The target was a NUDIX hydrolase from the Terrabacteria group, with the sequence: MAKSLRIRPIALAAVRRGDDLLVYEGVDRVSDRRIFRPLGGGVEFGERAVEAVHRELREELGAELTNVSLLGVLENVFQWEGRPHHEIAFVFAADLVDASFYARDELGKVLDANDEVSWQPISRFTDADPSTPQLLPPGLLPLLSG

The starting design was a 69-residue helical minibinder: SREEEREAALAEAEELIEQGRAKKAIRFIKDFAQSPEEKARLGDILKEILIENGVPAFDVKRLFERLFQ

Backbone model:
């Protein structure tokens, strides 16, 4: 099978609780740096990015979105574990309809086995200290300031 | 044969992945598998298909943890 080089459209929800951002956590296996990303995922064939962000939050968190608006589009061209990747990320500001999500610091108990989803203060992700967690994709922090 | 059925199921899953429907592909293979051994084998193959189609490995890991129980 020949490898396929694909440009992957993704849709991400930038959901804020005051100065916190709703994110999930991973660890970069090369640097051991903690990484955080907004919830979301790939846009399906025949689907608009705004539809994808609604579907992904429903699927990942059981959450309905409101006040959805496009903040911007980020281009993310990177290597991960020796493979090239190319993503076009549609980033949407959004609110969660169910207010109970805002009362919890970790959301894993709401969606069994999804304990890596949490509210994290946006100030954690400044680049002043290389030991701080990284917010992906690159360019997201400036987008949130606008 | 069962081998032919597995090949066809993986081809269908790959088509779904090419359409951006990774979650559907994972659920389809989960439902297709008839034993824990077959599930593990097909799951490993499907992870490689996802990575080859541009899904980063950390997203693949998360998808399987959520959907491939």
């Amino acid at each position: 099978m020949a490898k396929s080089l694909r440009i992957r459209p993704i849709a991400l929800a930038a959901v804020r609780r005051g100065d916190d951002l709703l994110v999930y956590e991973g660890v970069d296996r090369v640097s051991d740096r903690r990484i955080f990303r907004p919830l979301g995922g790939g846009v399906e064939f025949g689907e608009r990015a705004v539809e994808a962000v609604h579907r992904e939050l429903r699927e990942e968190l059981g959450a309905e979105l409101t006040n959805v608006s496009l903040l911007g589009v980020l281009e993310n061209v990177f290597q991960w574990e020796g493979r090239p990747h190319h993503e076009i990320a549609f980033v949407f500001a959004a609110d969660l309809v169910d207010a109970s999500f805002y009362a919890r610091d970790e959301l894993g108990k709401v969606l069994d086995a999804n304990d890596e989803v949490s509210w994290q203060p946006i100030s954690r992700f400044t680049d002043a200290d290389p030991s701080t967690p990284q917010l992906l994709p690159p360019g997201l922090l400036p987008l949130l300031s606008g | 044969s069962r081998e032919e059925e597995r090949e066809a199921a993986l081809a269908e899953a790959e088509e779904l992945i090419e359409q951006g429907r990774a979650k559907k592909a994972i659920r389809f293979i989960k439902d297709f598998a008839q034993s824990p051994e077959e599930k593990a084998r097909l799951g490993d193959i499907l992870k490689e298909i996802l990575i080859e189609n541009g899904v980063p490995a950390f997203d693949v890991k998360r998808l399987f943890e959520r959907l491939f129980q």

The site combined charged patches with aromatic side chains. Binder helices 1 and 2 approached target R6, E44, F45 and an acidic helix carrying E56, E59 and E60. Binder helix 3 lay against target R83, while the following loop and helix 4 crossed target strands bearing R8, Y24, R37 and H85. Nothing was measured in the laboratory; all structures and effects on binding were computed.

The first variant combined Q19E in helix 1 with A57I in the loop before helix 4, and predicted affinity fell. Q19 had formed a backbone-to-backbone hydrogen bond with target F45, while A57 had only grazed target W80 and E81. The variant could not be placed reliably, leaving the cause unclear, and the starting sequence remained the working design.

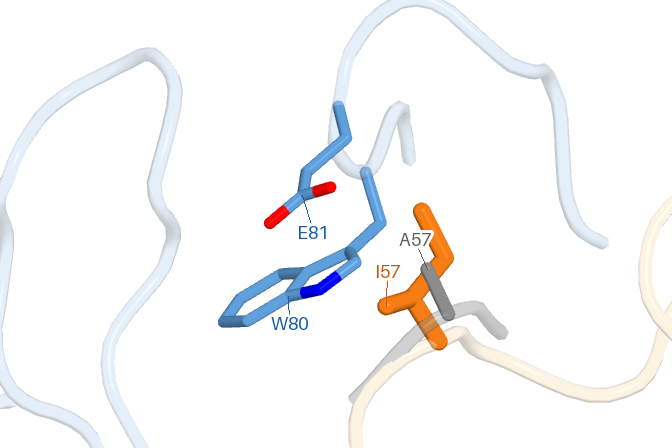
A57I is shown beside target W80 and E81, with the old side chain gray, the new one orange and target residues blue. Throughout, dashed lines are the polar contacts of just the one model drawn; some don't hold up in repeat predictions, and the text doesn't count them.

Pairing I51K in helix 3 with F58V in the loop also lowered predicted affinity. I51 had rested against target R83, and F58 against target R37. No dependable pose emerged, but lysine may have repelled R83, or valine may have been too small to replace the ring.

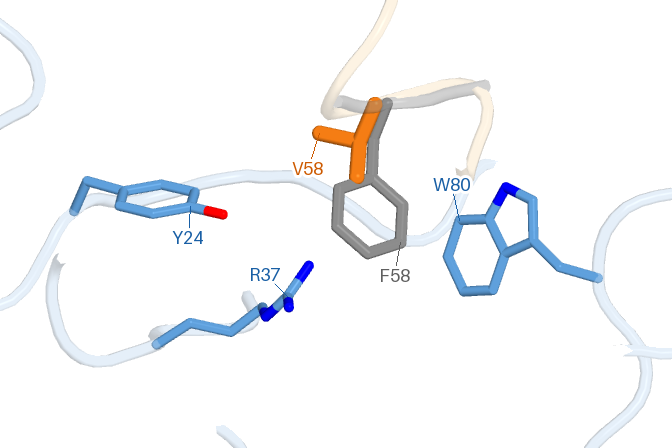
F58V is overlaid on the earlier pose, with target Y24, R37 and W80.

With V55I in the loop and K61R in helix 4, predicted affinity rose. I55 kept valine's packing against target R8. Whereas K61 had lacked a steady partner, R61 formed a salt bridge with target E81 and lay against target R29 despite their shared charge. Binder P56 also gained packing on target H85. The bridge was a plausible contributor, although the substitutions were not separated here, and both entered the working design.

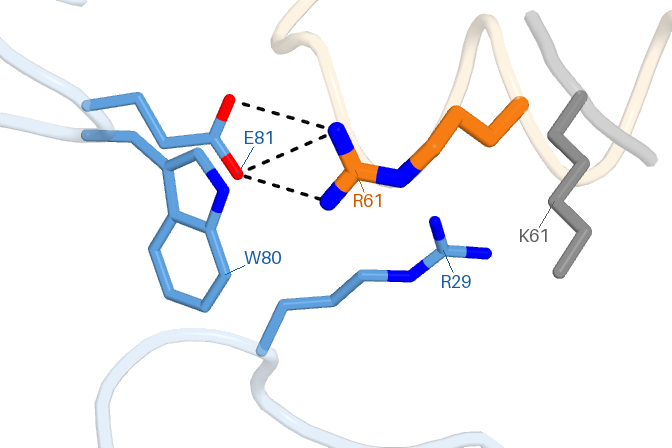
K61R is shown with target R29, W80 and E81.

R62N, in helix 4, was expected to reduce affinity sharply and was not kept. R62 had bridged to target E60 in the starting design, but by now only brushed target E25. That slight contact did not explain so large a loss, and the variant had no reliable pose to inspect.

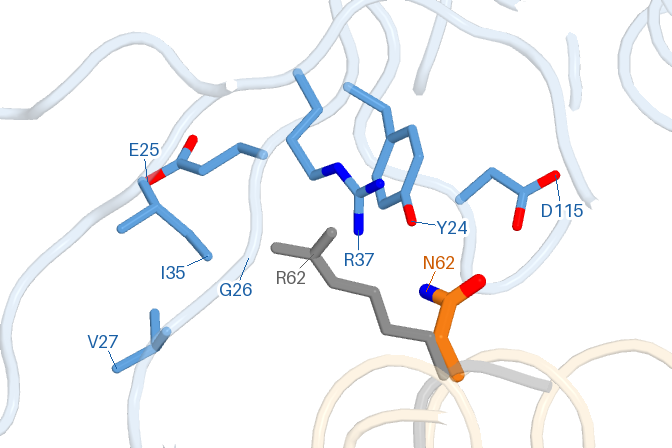
R62N is shown among target residues including Y24, E25 and R37.

Predicted affinity was lower when I55F was combined with R62K, so neither was retained. I55 had packed against target R8, and R62 had skimmed target E25; their replacements could not be positioned with confidence. The bulkier ring may have fitted poorly, or lysine may have been an inadequate substitute for arginine despite preserving its charge.

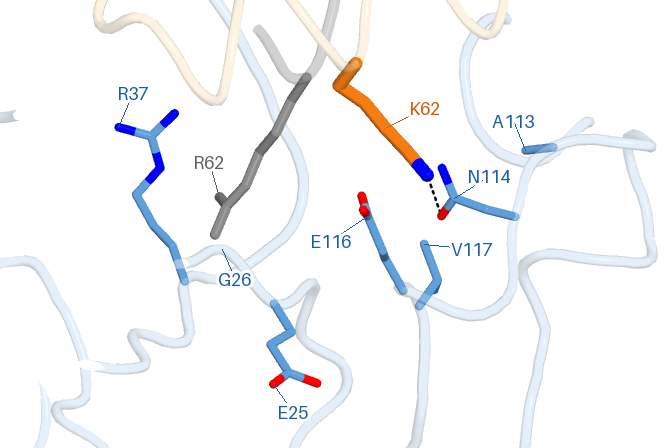
R62K is shown with target E25, R37, A113 and E116.

L67N, near the end of helix 4, left predicted affinity essentially unchanged. Neither side chain held a steady contact with the target, which probably explained why a polar residue could replace a hydrophobic one. The working design kept leucine.

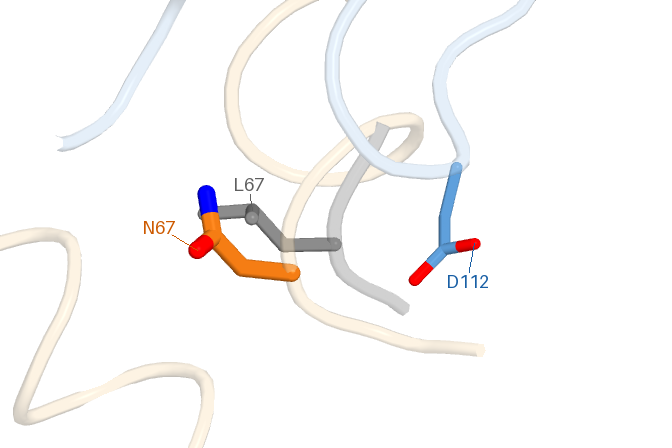
L67N is shown with target D112.

The helix 4 substitution R61G was expected to hurt binding. Glycine gave up the salt bridge to target E81 and the packing on target R29, and its flexibility may also have weakened the helix. This supported a useful role for R61, which stayed.

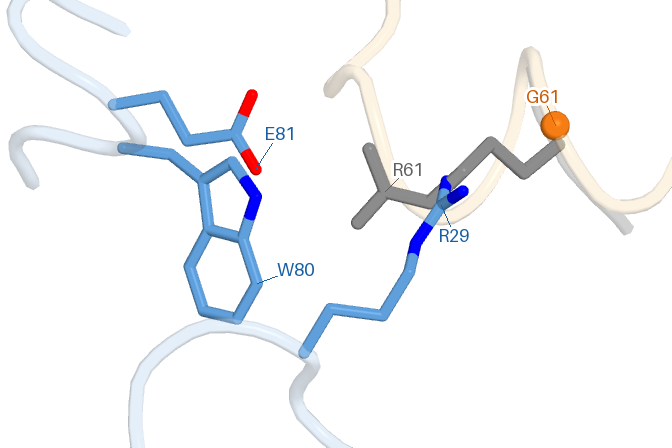
R61G is shown near target R29, W80 and E81.

P56M, in the loop, raised predicted affinity. Proline had packed against target F78 and H85; methionine kept those contacts and reached target W80, suggesting that its long, flexible side chain suited the aromatic patch. Elsewhere, binder D59 gained a hydrogen bond to target Y24, and binder R62 a salt bridge to target E116. M56 was carried forward.

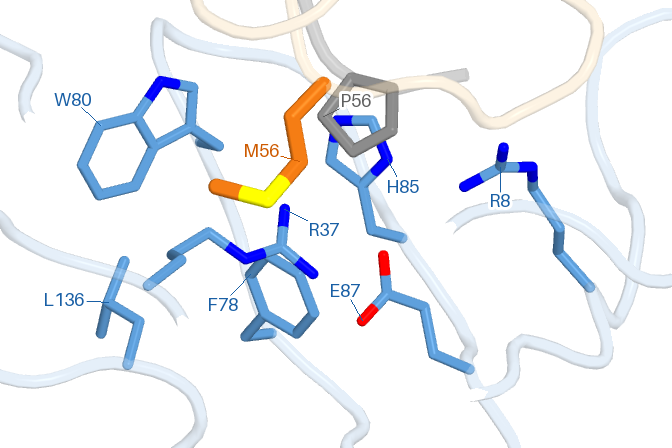
P56M is shown with target F78, W80 and H85.

Predicted affinity rose with I51E in helix 3, which joined the working design. Glutamate preserved isoleucine's packing against target R83 and added a salt bridge to it. The pose also shifted: binder K24 paired with target E44, while target R6 gained a backbone hydrogen bond with binder N53 and packing from binder I55. In exchange, binder E48 lost its bridge to R83, and M56 left target F78 and W80. The benefit may therefore have reflected both charge matching and repositioning.

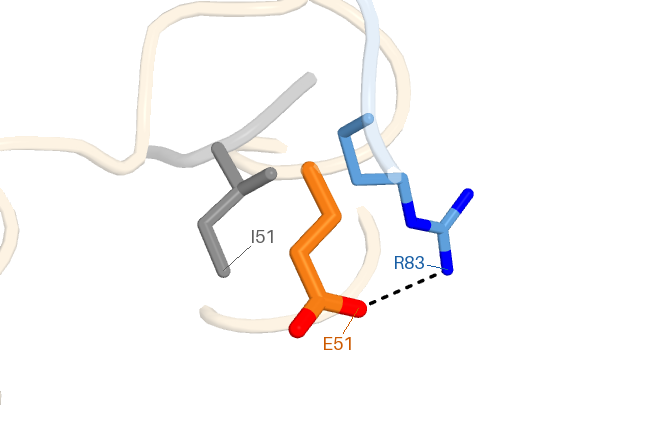
I51E is shown beside target R83.

Together, K23R in helix 2 and R61V in helix 4 made predicted affinity fall steeply, and both were discarded. K23 had bridged to target E56 and E60, while R61 had bridged to target E81 and hydrogen-bonded to the backbone of target V27. Valine could not supply those polar interactions, but without a trustworthy pose, K23R could not be cleared either.

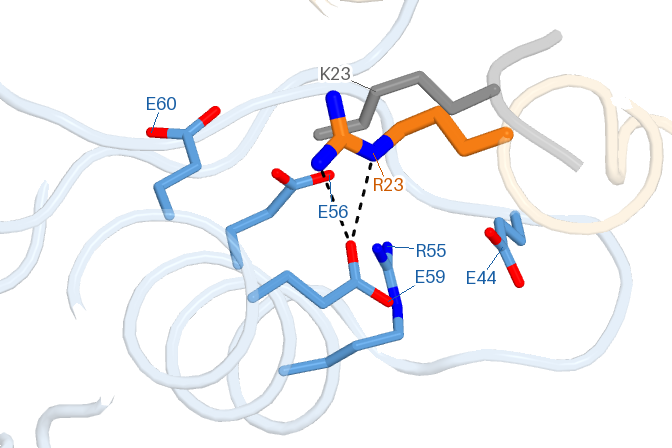
K23R is shown with target R55, E56, E59 and E60.

D59L, in helix 4, gave much lower predicted affinity. In the working design, D59 formed a salt bridge with target R8 and packed against target G41, although it lay near the target's acidic E56 and E60. The variant's placement was uncertain, but losing the bridge plausibly outweighed any relief from repulsion. Aspartate stayed.

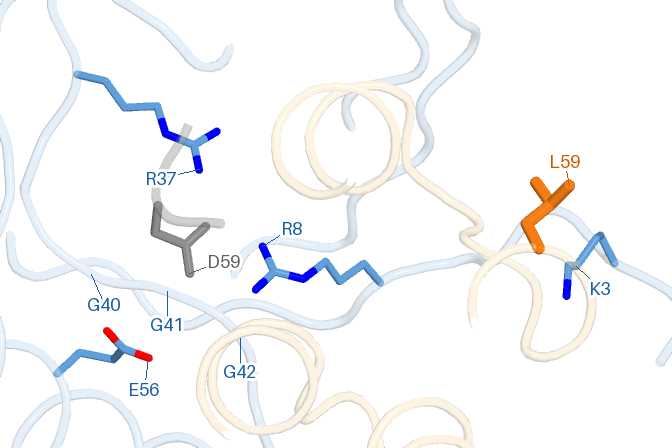
D59L is overlaid on the earlier pose, with target R8, G41 and E56.

The variant carrying R27N in helix 2 and F58Q in the loop was expected to reduce affinity greatly and was dropped. R27 had made only glancing contact with target E59 and D112, whereas F58 had nestled among target I35, R37, F78, W80, E87 and L136. Replacing that well-packed ring with a polar amide seemed the likelier cause, though no reliable pose was available to check this.

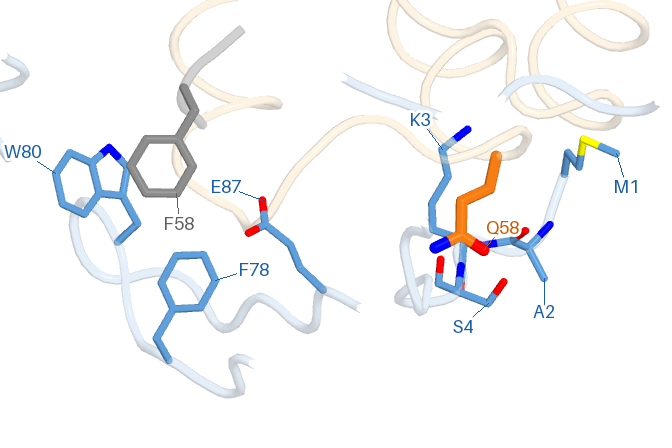
F58Q is overlaid on the earlier pose, with target F78, W80 and E87.

Predicted affinity dropped sharply with I17W in helix 1. Isoleucine had packed against target R6, and the variant found no convincing placement. The much larger indole may have crowded that contact or disturbed the binder's own fold, and I17 was retained.

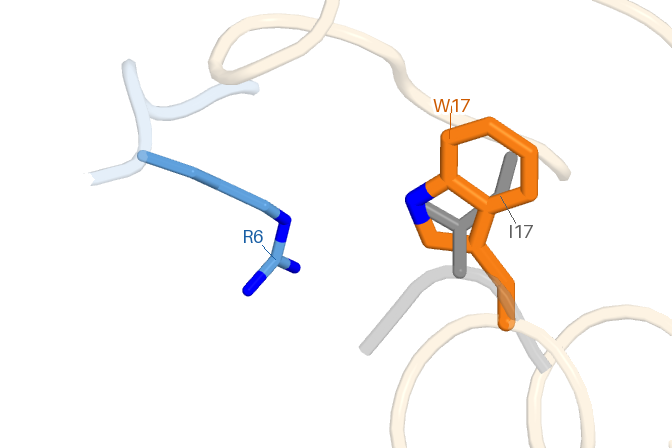
I17W is overlaid on the earlier pose, beside target R6.

Combining E18V in helix 1 with G54L in the loop was expected to hurt binding badly. Position 18 went from packing against target R6 to hardly reaching it. L54 kept the backbone hydrogen bond to target H85 and added packing on target L5 and P84. Binder N53 gained a hydrogen bond to target S4 but lost its backbone pairing with R6, binder K24 lost its bridge to target E44, and binder R66 stopped packing on target D112. The new contacts apparently did not repay these losses, and neither substitution was kept.

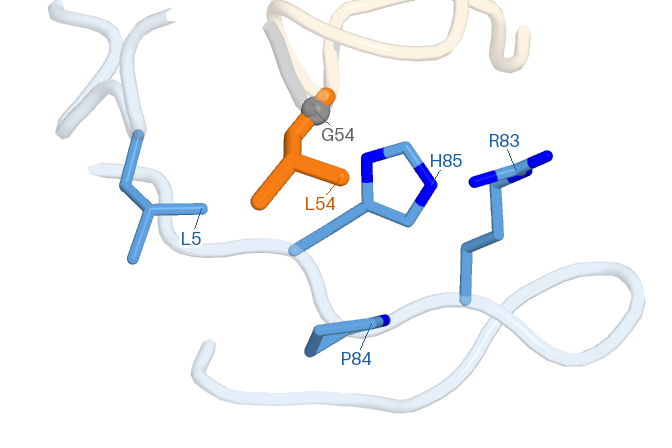
G54L is shown with target L5, R83, P84 and H85.

R27K, in helix 2, lowered predicted affinity. Arginine had only skirted target E59 and D112, and lysine had no steady partner. Elsewhere, the contact changes that accompanied I51E reversed: binder E48 and M56 regained their former contacts, while binder K24, N53 and I55 lost their newer ones. The effect may thus have been indirect, and the working design kept R27.

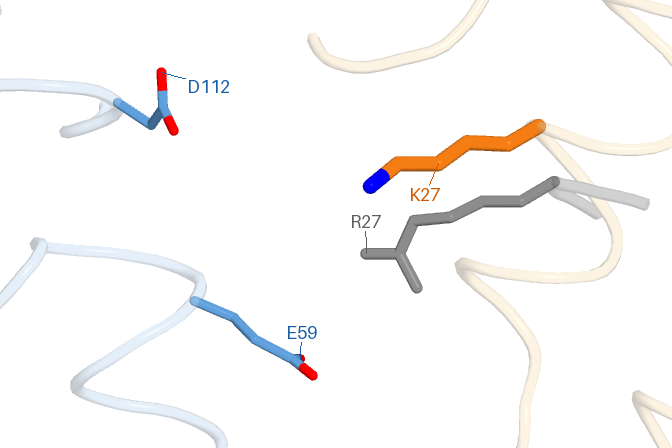
R27K is shown with target E59 and D112.

With F58D in the loop and R61K in helix 4, predicted affinity was far lower. D58 formed a hydrogen bond to target Y24 and a salt bridge to target R37, but surrendered most of the ring's packing and sat near the like-charged target E87. K61 kept the bridge to target E81 but not the bond to target V27, and binder K24 lost its bridge to target E44. The pair was rejected; polar contacts were probably a poor exchange for the ring, although R61K may have contributed.

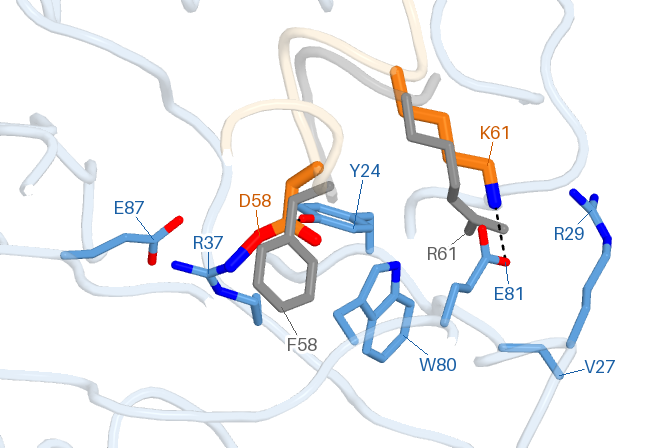
F58D and R61K are shown with target Y24, R37, E81 and E87.

N53R in helix 3, together with E65D in helix 4, was expected to enhance affinity, and both were adopted. R53 kept the backbone hydrogen bond and packing with target R6 and added packing on target S4, although it lost asparagine's other hydrogen bond to R6 and brought like charges together. The shorter D65 lost glutamate's salt bridge to target R29, and binder R61 lost its bond to target V27. These contacts did not readily explain the gain, and neither substitution could be credited alone.

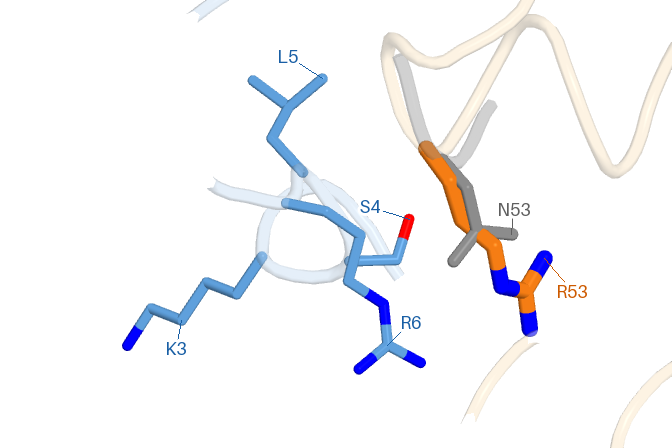
N53R is shown with target K3, S4, L5 and R6.

The best design carried I51E, N53R, V55I, P56M, K61R and E65D, with a confidently modelled interface and far higher predicted affinity than the start. Its sequence was: SREEEREAALAEAEELIEQGRAKKAIRFIKDFAQSPEEKARLGDILKEILEERGIMAFDVRRLFDRLFQ

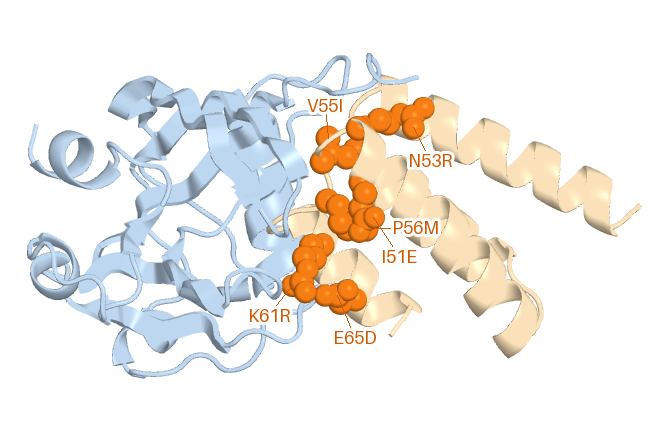
The final complex is shown with the target pale blue, the binder pale orange and side chains that differ from the start as orange spheres.

Overall, the predictions favored a binder centered on the loop before helix 4 and the start of that helix. They favored an aromatic ring at binder position 58 to pack among target I35, R37, F78, W80 and L136, an acid at 59 for target R8, and arginines at 61 and 62, which ended up paired with target E81 and E60 respectively. Glutamate at binder position 51 suited target R83. Isoleucine at 55 packed against target R6 and R8, and methionine was preferred to proline at 56, although its aromatic contacts did not persist. Around this center, the binder's basic R21, K23, K24 and R27 met target acids, while binder Q19 and R53 paired through their backbones with target F45 and R6.

The predictions argued against removing the charge at binder positions 59, 61 or 62, putting a bulky ring at 17, or assuming that lysine could replace arginine at 27. Smaller or polar residues at 58 and added bulk at 54 or 57 also looked unfavorable, as did a ring at 55, although that evidence came only from paired substitutions.